# Side-chain substitutions in a minibinder against glutamine synthetase

The chosen site on glutamine synthetase poses a mixed chemical problem. It combines a largely nonpolar helix face, a strand edge with backbone groups available for hydrogen bonding, and a polar region containing both acidic and basic residues. A binder must accommodate all three with a single fold.

Target sequence: MNLHPKPKTGDWNGSGMHTNFSNEEMRSSGSKELFSSLCDKLGAVHEEGIASYGSDNDMRLTGLHETQKITEFSYGVSDRGASIRIPVYTVEHDWNGYLEDRRPASNADPYKIIAHIVGTLTK

Starting sequence of the 89-residue minibinder: DEDEFLADLVKEIRKLIKKKKVRRILILFPEASDDDDDEEEDEEERRRVRRFLEERKDNIDALIIFMNLPSSFFKLIGRRVIALVEREQ

The predicted pose of the binder on its target:
Amino acid sequence: MNLHPKPKTGDWNGSGMHTNFSNEEMRSSGSKELFSSLCDKLGAVHEEGIASYGSDNDMRLTGLHETQKITEFSYGVSDRGASIRIPVYTVEHDWNGYLEDRRPASNADPYKIIAHIVGTLTK
Amino acid sequence: DEDEFLADLVKEIRKLIKKKKVRRILILFPEASDDDDDEEEDEEERRRVRRFLEERKDNIDALIIFMNLPSSFFKLIGRRVIALVEREQ
């Protein structure tokens, strides 16, 4: 299923479908170690993630304009230039919170994004 | 067609949920925000996330996903979309 609406030409650098996610363990039994492990799992399958996250995404994920270069993976607390942002909310609530995947493009199929995240979290 | 979009998404997510280890997925498409001033995570985002998580505390075992869809997409569907998809027994 492809439900992608096209943004106007001038919006390519800012058009992402940032995807926030949180499961029960992240909300109730979270820790710095848990979140680091989740980010490491996402990084280990970065190329599969990029393949799920829309077309022409190399035009957006350049390392500029609060993006990480499409061929690289990084994460950090409040890091809007990383592949995965660990929100300040999560750290302030004793690591009980959520993560933000900043890689998906606005033209990505929401199902493919969700499927990739579910698949990664359940490995 | 907004109803068709939601129905197709729910149908595909049900197929995904039949896999082990995920029993419920709660999906939200909150109003899009393209405000780039969130170096400390701005107050509005923090309030939105707190409210969202507190409203969903009864779904403690769910994988919760919320996405920032483009504003043009919201013009197409006409509303914020909330979907809860569960494994059938």

All structures were computed, and effects on binding were inferred from their interface scores rather than measured. Each mutant was compared with the parent sequence, the best design up to that point. Substitutions always refer to the binder.

## D35G

D35G left predicted affinity essentially unchanged and was not retained. Neither aspartate nor glycine at this loop position made steady contact with the target.

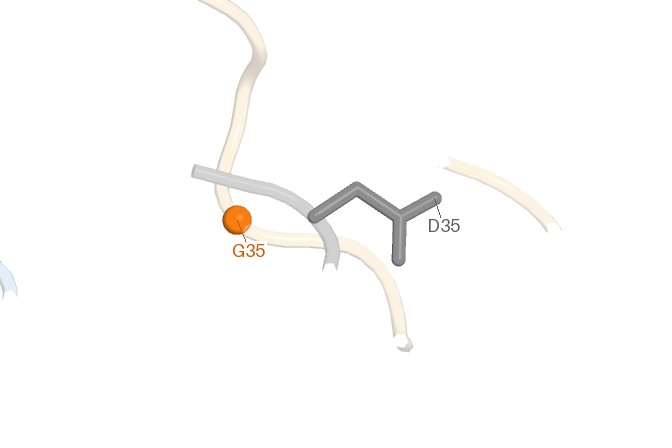
D35G, with no target residue near enough to draw; close-ups show old side chains in gray, new ones in orange and target residues in blue. Here and below, any dashes link polar atoms that lie close in one sampled model; the text goes by what most predictions agree on, which may be fewer bonds.

## I25K, E41G, R46D and A62K

Together, I25K, E41G, R46D and A62K caused a predicted loss and were discarded. In the parent, I25 in the first strand grazed target I114 and V118, while the backbone of loop residue A62 hydrogen-bonded to target R27. In the second helix, E41 had no steady partner and R46 brushed target V88 and E92. The mutant could not be placed reliably on the target, and no single substitution could be blamed.

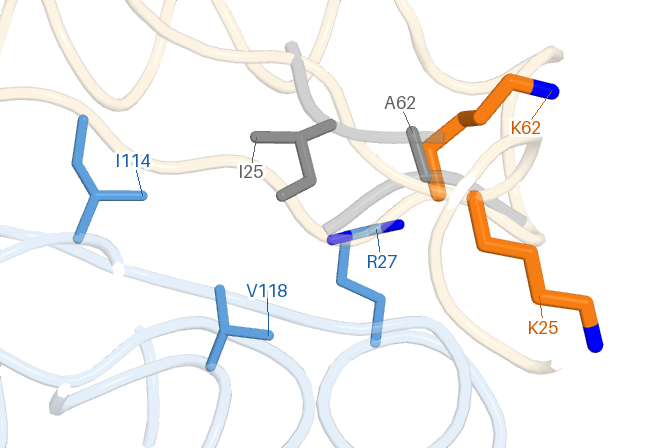
A62K and I25K with target R27, I114 and V118.

## D38E

D38E was equivalent to the parent by the score and was set aside. The loop aspartate had formed a salt bridge with target R80. Glutamate instead packed against R80 and made a backbone hydrogen bond to it, but also approached the like-charged target E66, so these effects may have cancelled.

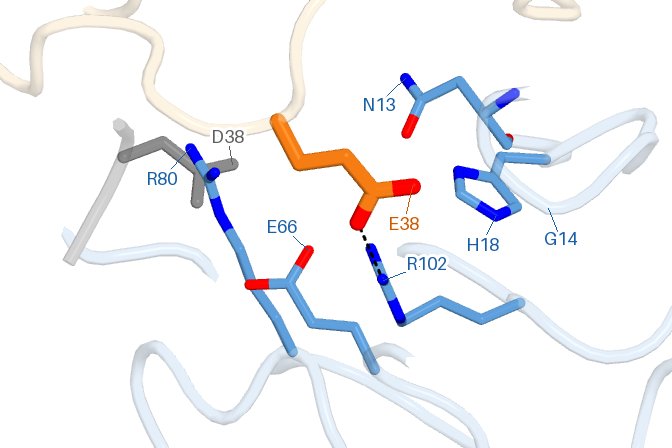
D38E with target E66, R80 and R102, the old binder overlaid on the new pose.

## R46D

Predicted affinity rose with R46D alone, and this mutant became the parent sequence. Where arginine had only skimmed target V88 and E92, aspartate formed a salt bridge with target R85 and a hydrogen bond to target Y98. Binder E45 gave up its own bridge to R85, and binder L53 shifted from target Y89 to Y98. A carboxylate probably suited this basic neighbourhood better than another positive charge.

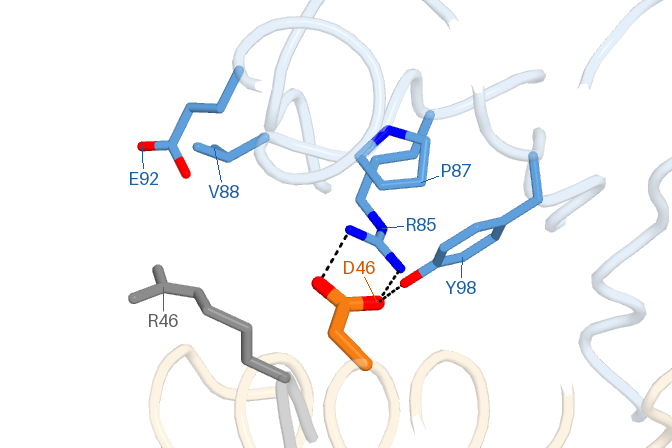
R46D with target R85, V88, E92 and Y98.

## D37E, E45K, A62S and F73G

The mutant combining D37E, E45K, A62S and F73G was inferior by the score and was dropped. Loop residue E37 gained a hydrogen bond to target H18 and a salt bridge to target R102. K45 paired with target E100 but lay near the positive target R85, and S62 kept the backbone bond to target R27. Glycine removed the packing of F73, in the third helix, against target M17 and P110. That lost nonpolar contact may have outweighed the new ion pairs, although it was not tested separately.

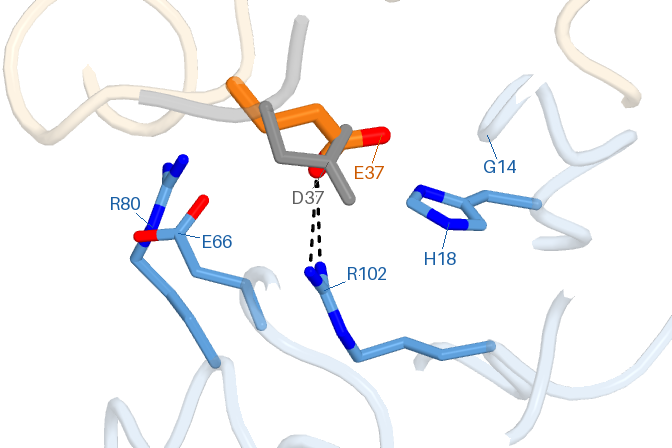
D37E with target H18, E66, R80 and R102.

## A62E

A62E lowered predicted affinity and was not kept. The backbone bond to target R27 persisted, but glutamate formed no salt bridge with it. Elsewhere, binder L69 replaced P70 against target M17. These contacts did not explain the loss.

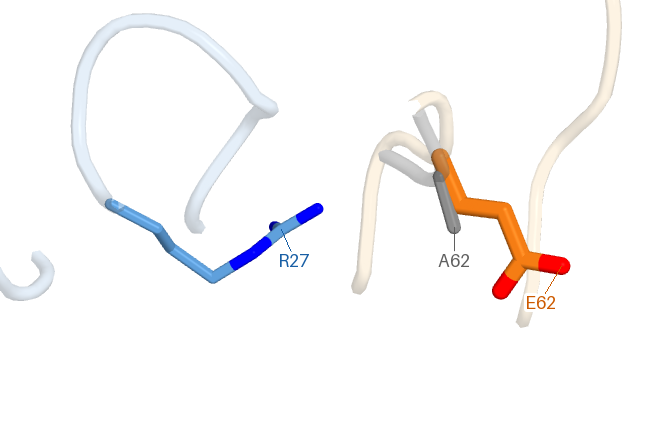
A62E beside target R27.

## I25V

I25V produced a predicted gain and was carried into the parent sequence. Isoleucine had made marginal contact with target I114 and V118, whereas the shorter valine made no steady contact. Any benefit was therefore presumably indirect, perhaps through packing within the binder.

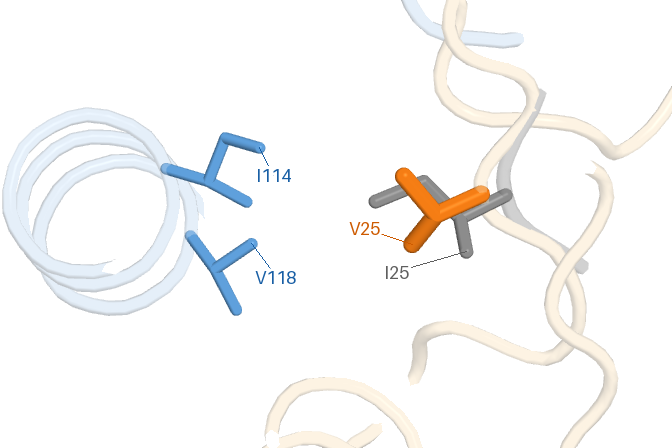
I25V with target I114 and V118.

## E45A

With E45A, predicted affinity fell, and the parent was retained. Alanine removed a seemingly unfavorable approach to target E100 but made no steady contact of its own, and binder I60 lost its packing against target E24. Relieving a like-charge pair was thus insufficient, for reasons the contacts left unclear.

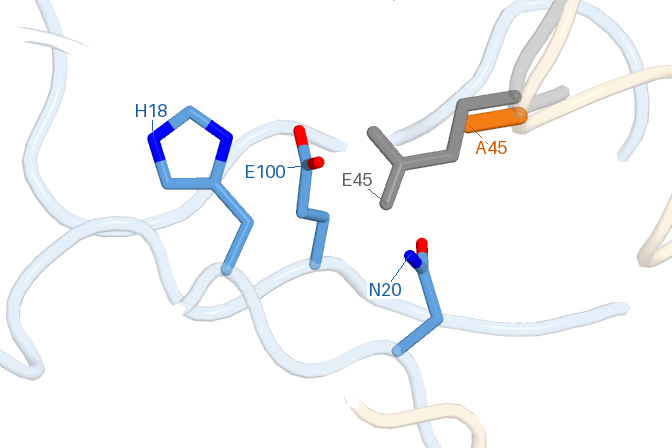
E45A with target H18, N20 and E100.

## N68A

N68A made no appreciable difference to the score and was not adopted at this stage. This residue, just beyond the second strand, hydrogen-bonded to target H18 from backbone to backbone, which alanine did equally well.

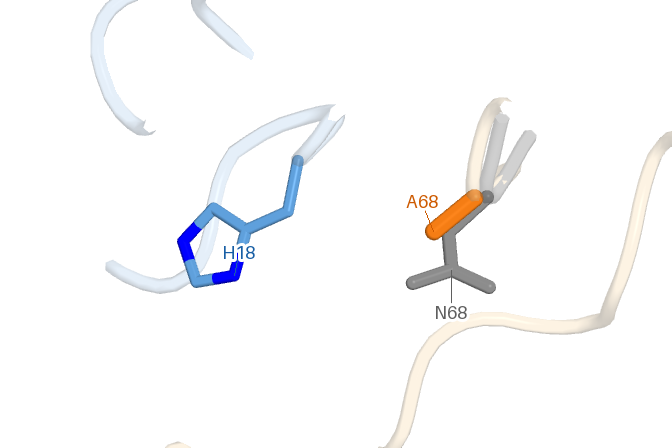
N68A beside target H18.

## I64V

A predicted loss followed I64V, which was rejected. Valine preserved the second strand's backbone pairing with target S22 but no longer packed against target R27, and binder I60 lost contact with target E24. The extra carbon of isoleucine was probably needed to reach the arginine side chain.

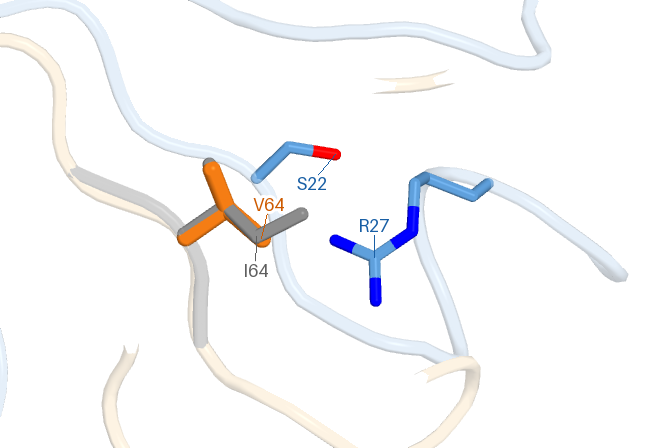
I64V with target S22 and R27.

## I65S

Predicted affinity fell sharply with I65S, and the parent stood. I65, in the second strand, had packed against target I114; with serine, the model found no dependable binding arrangement. A small polar group probably left a poorly filled space where the binder strand met the target helix.

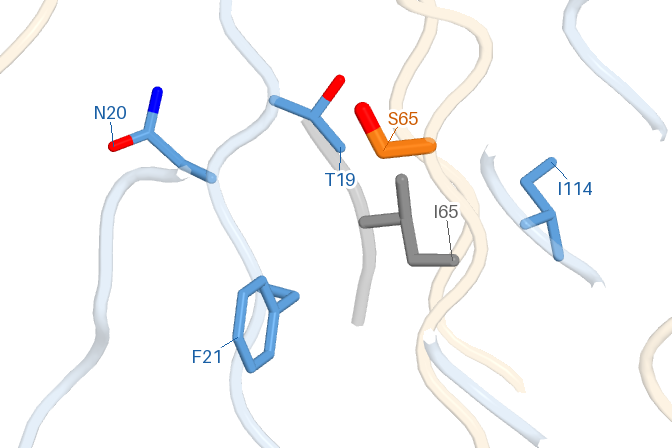
I65S overlaid on the parent's pose, with target T19, N20, F21 and I114.

## L53Q

L53Q was level with the parent by the score and was not pursued. This second-helix residue exchanged packing on target Y98 for a hydrogen bond to target S22, while binder N59 and L63 lost contacts with target R27 and N23, respectively. The new polar interaction apparently offset what was surrendered.

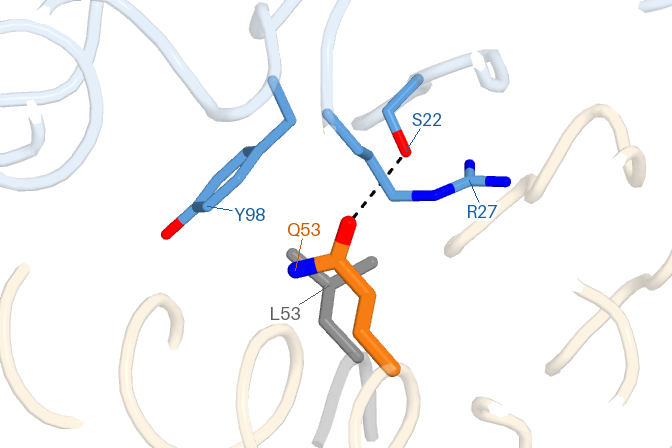
L53Q with target S22, R27 and Y98.

## L16V, D61H, A62P and F66L

Combining L16V, D61H, A62P and F66L brought a large predicted loss, and all were abandoned. In the parent, L16 in the first helix packed against target Y111, I114, A115 and V118, and loop residue D61 grazed target E24 and R27. The backbones of A62 and F66 bonded to target R27 and N20, respectively. The mutant's placement was uncertain. Smaller nonpolar side chains or a backbone constrained by proline could have contributed, but their effects were inseparable.

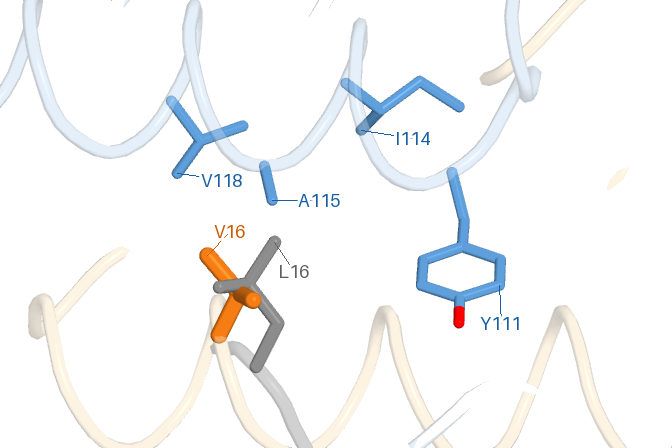
L16V with target Y111, I114, A115 and V118.

## F66N

F66N was far inferior by the score and was discarded. Backbone pairing of the second strand with target N20 survived, yet binder L16, E39 and P70 lost contacts with target Y111, R80 and M17, respectively. Such scattered losses suggested that the aromatic ring supported the binder's overall fit.

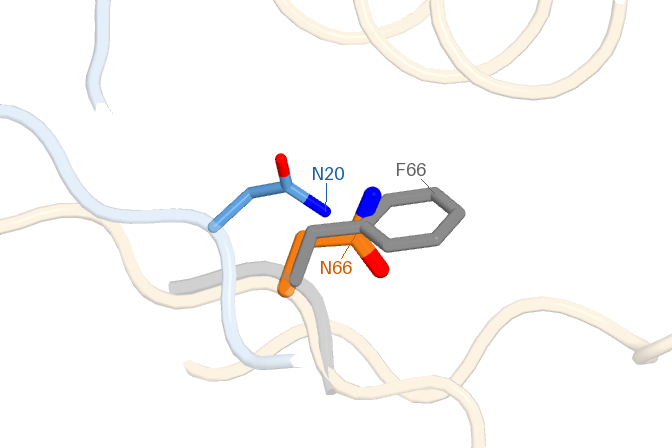
F66N beside target N20.

## E12K, D61K, M67I and N68A

Predicted affinity rose with E12K, D61K, M67I and N68A together, giving a new parent sequence. K61 formed a salt bridge with target E24, which aspartate had only grazed. K12 in the first helix still packed on target Y111, I67 in the second strand retained methionine's contacts with target M17, P110, I113 and I114, and A68 kept the backbone bond to target H18. Binder D36 also gained a hydrogen bond to target H18 and a salt bridge to target R60. The charge reversal at position 61 was a plausible contributor, but no mutant isolated it.

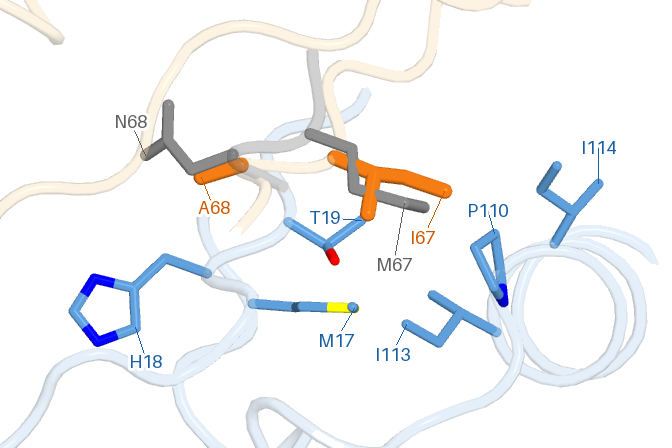
M67I and N68A with target M17, H18, P110, I113 and I114.

## V25I

The reversion V25I left predicted affinity about the same, so valine remained. Isoleucine restored marginal contact with target I114 and V118. The earlier advantage of valine therefore appeared to be context-dependent or fragile.

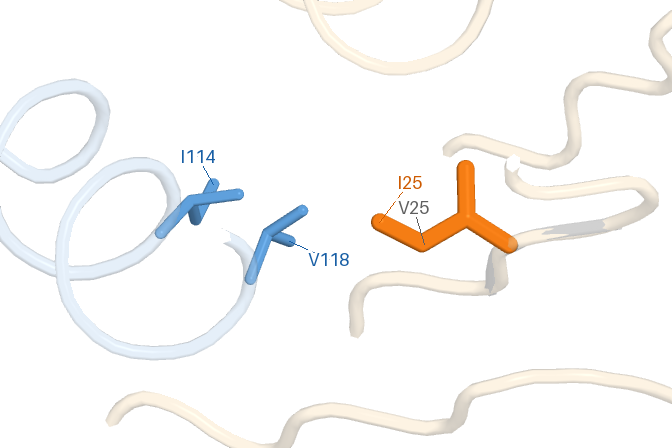
V25I with target I114 and V118.

## What the target favors in a binder

The best design carried E12K, I25V, R46D, D61K, M67I and N68A. It was far superior to the starting design by the score, and its interface was predicted with confidence.

Final sequence: DEDEFLADLVKKIRKLIKKKKVRRVLILFPEASDDDDDEEEDEEEDRRVRRFLEERKDNIKALIIFIALPSSFFKLIGRRVIALVEREQ

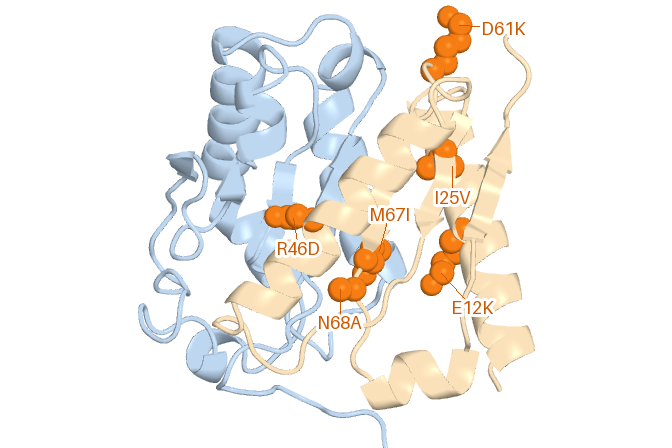
The final complex, with the target in pale blue, the binder in pale orange and substituted side chains as orange spheres.

The predictions favored a binder strand paired with target H18, N20 and S22 through the backbones of positions 68, 66 and 64. This strand needed substantial nonpolar side chains: isoleucine at 64 against target R27, isoleucine at 65 against target F21 and I114, and phenylalanine at 66. Binder F5, L9, I13, L16 and I67 covered the target helix from P110 to V118, and F73 covered target M17, although none was tested alone.

Around this core, the predictions favored matched charges, most clearly aspartate at 46 opposite target R85 and Y98. The best design also placed lysine at 61 against target E24 and acidic residues at 36 and 42 near target R60, R80 and R102. Positions 35, 38, 53 and 68 tolerated the substitutions tried. The changes predicted to be worth avoiding were serine at 65 and asparagine at 66 above all, followed by valine at 64, glutamate at 62 and alanine at 45.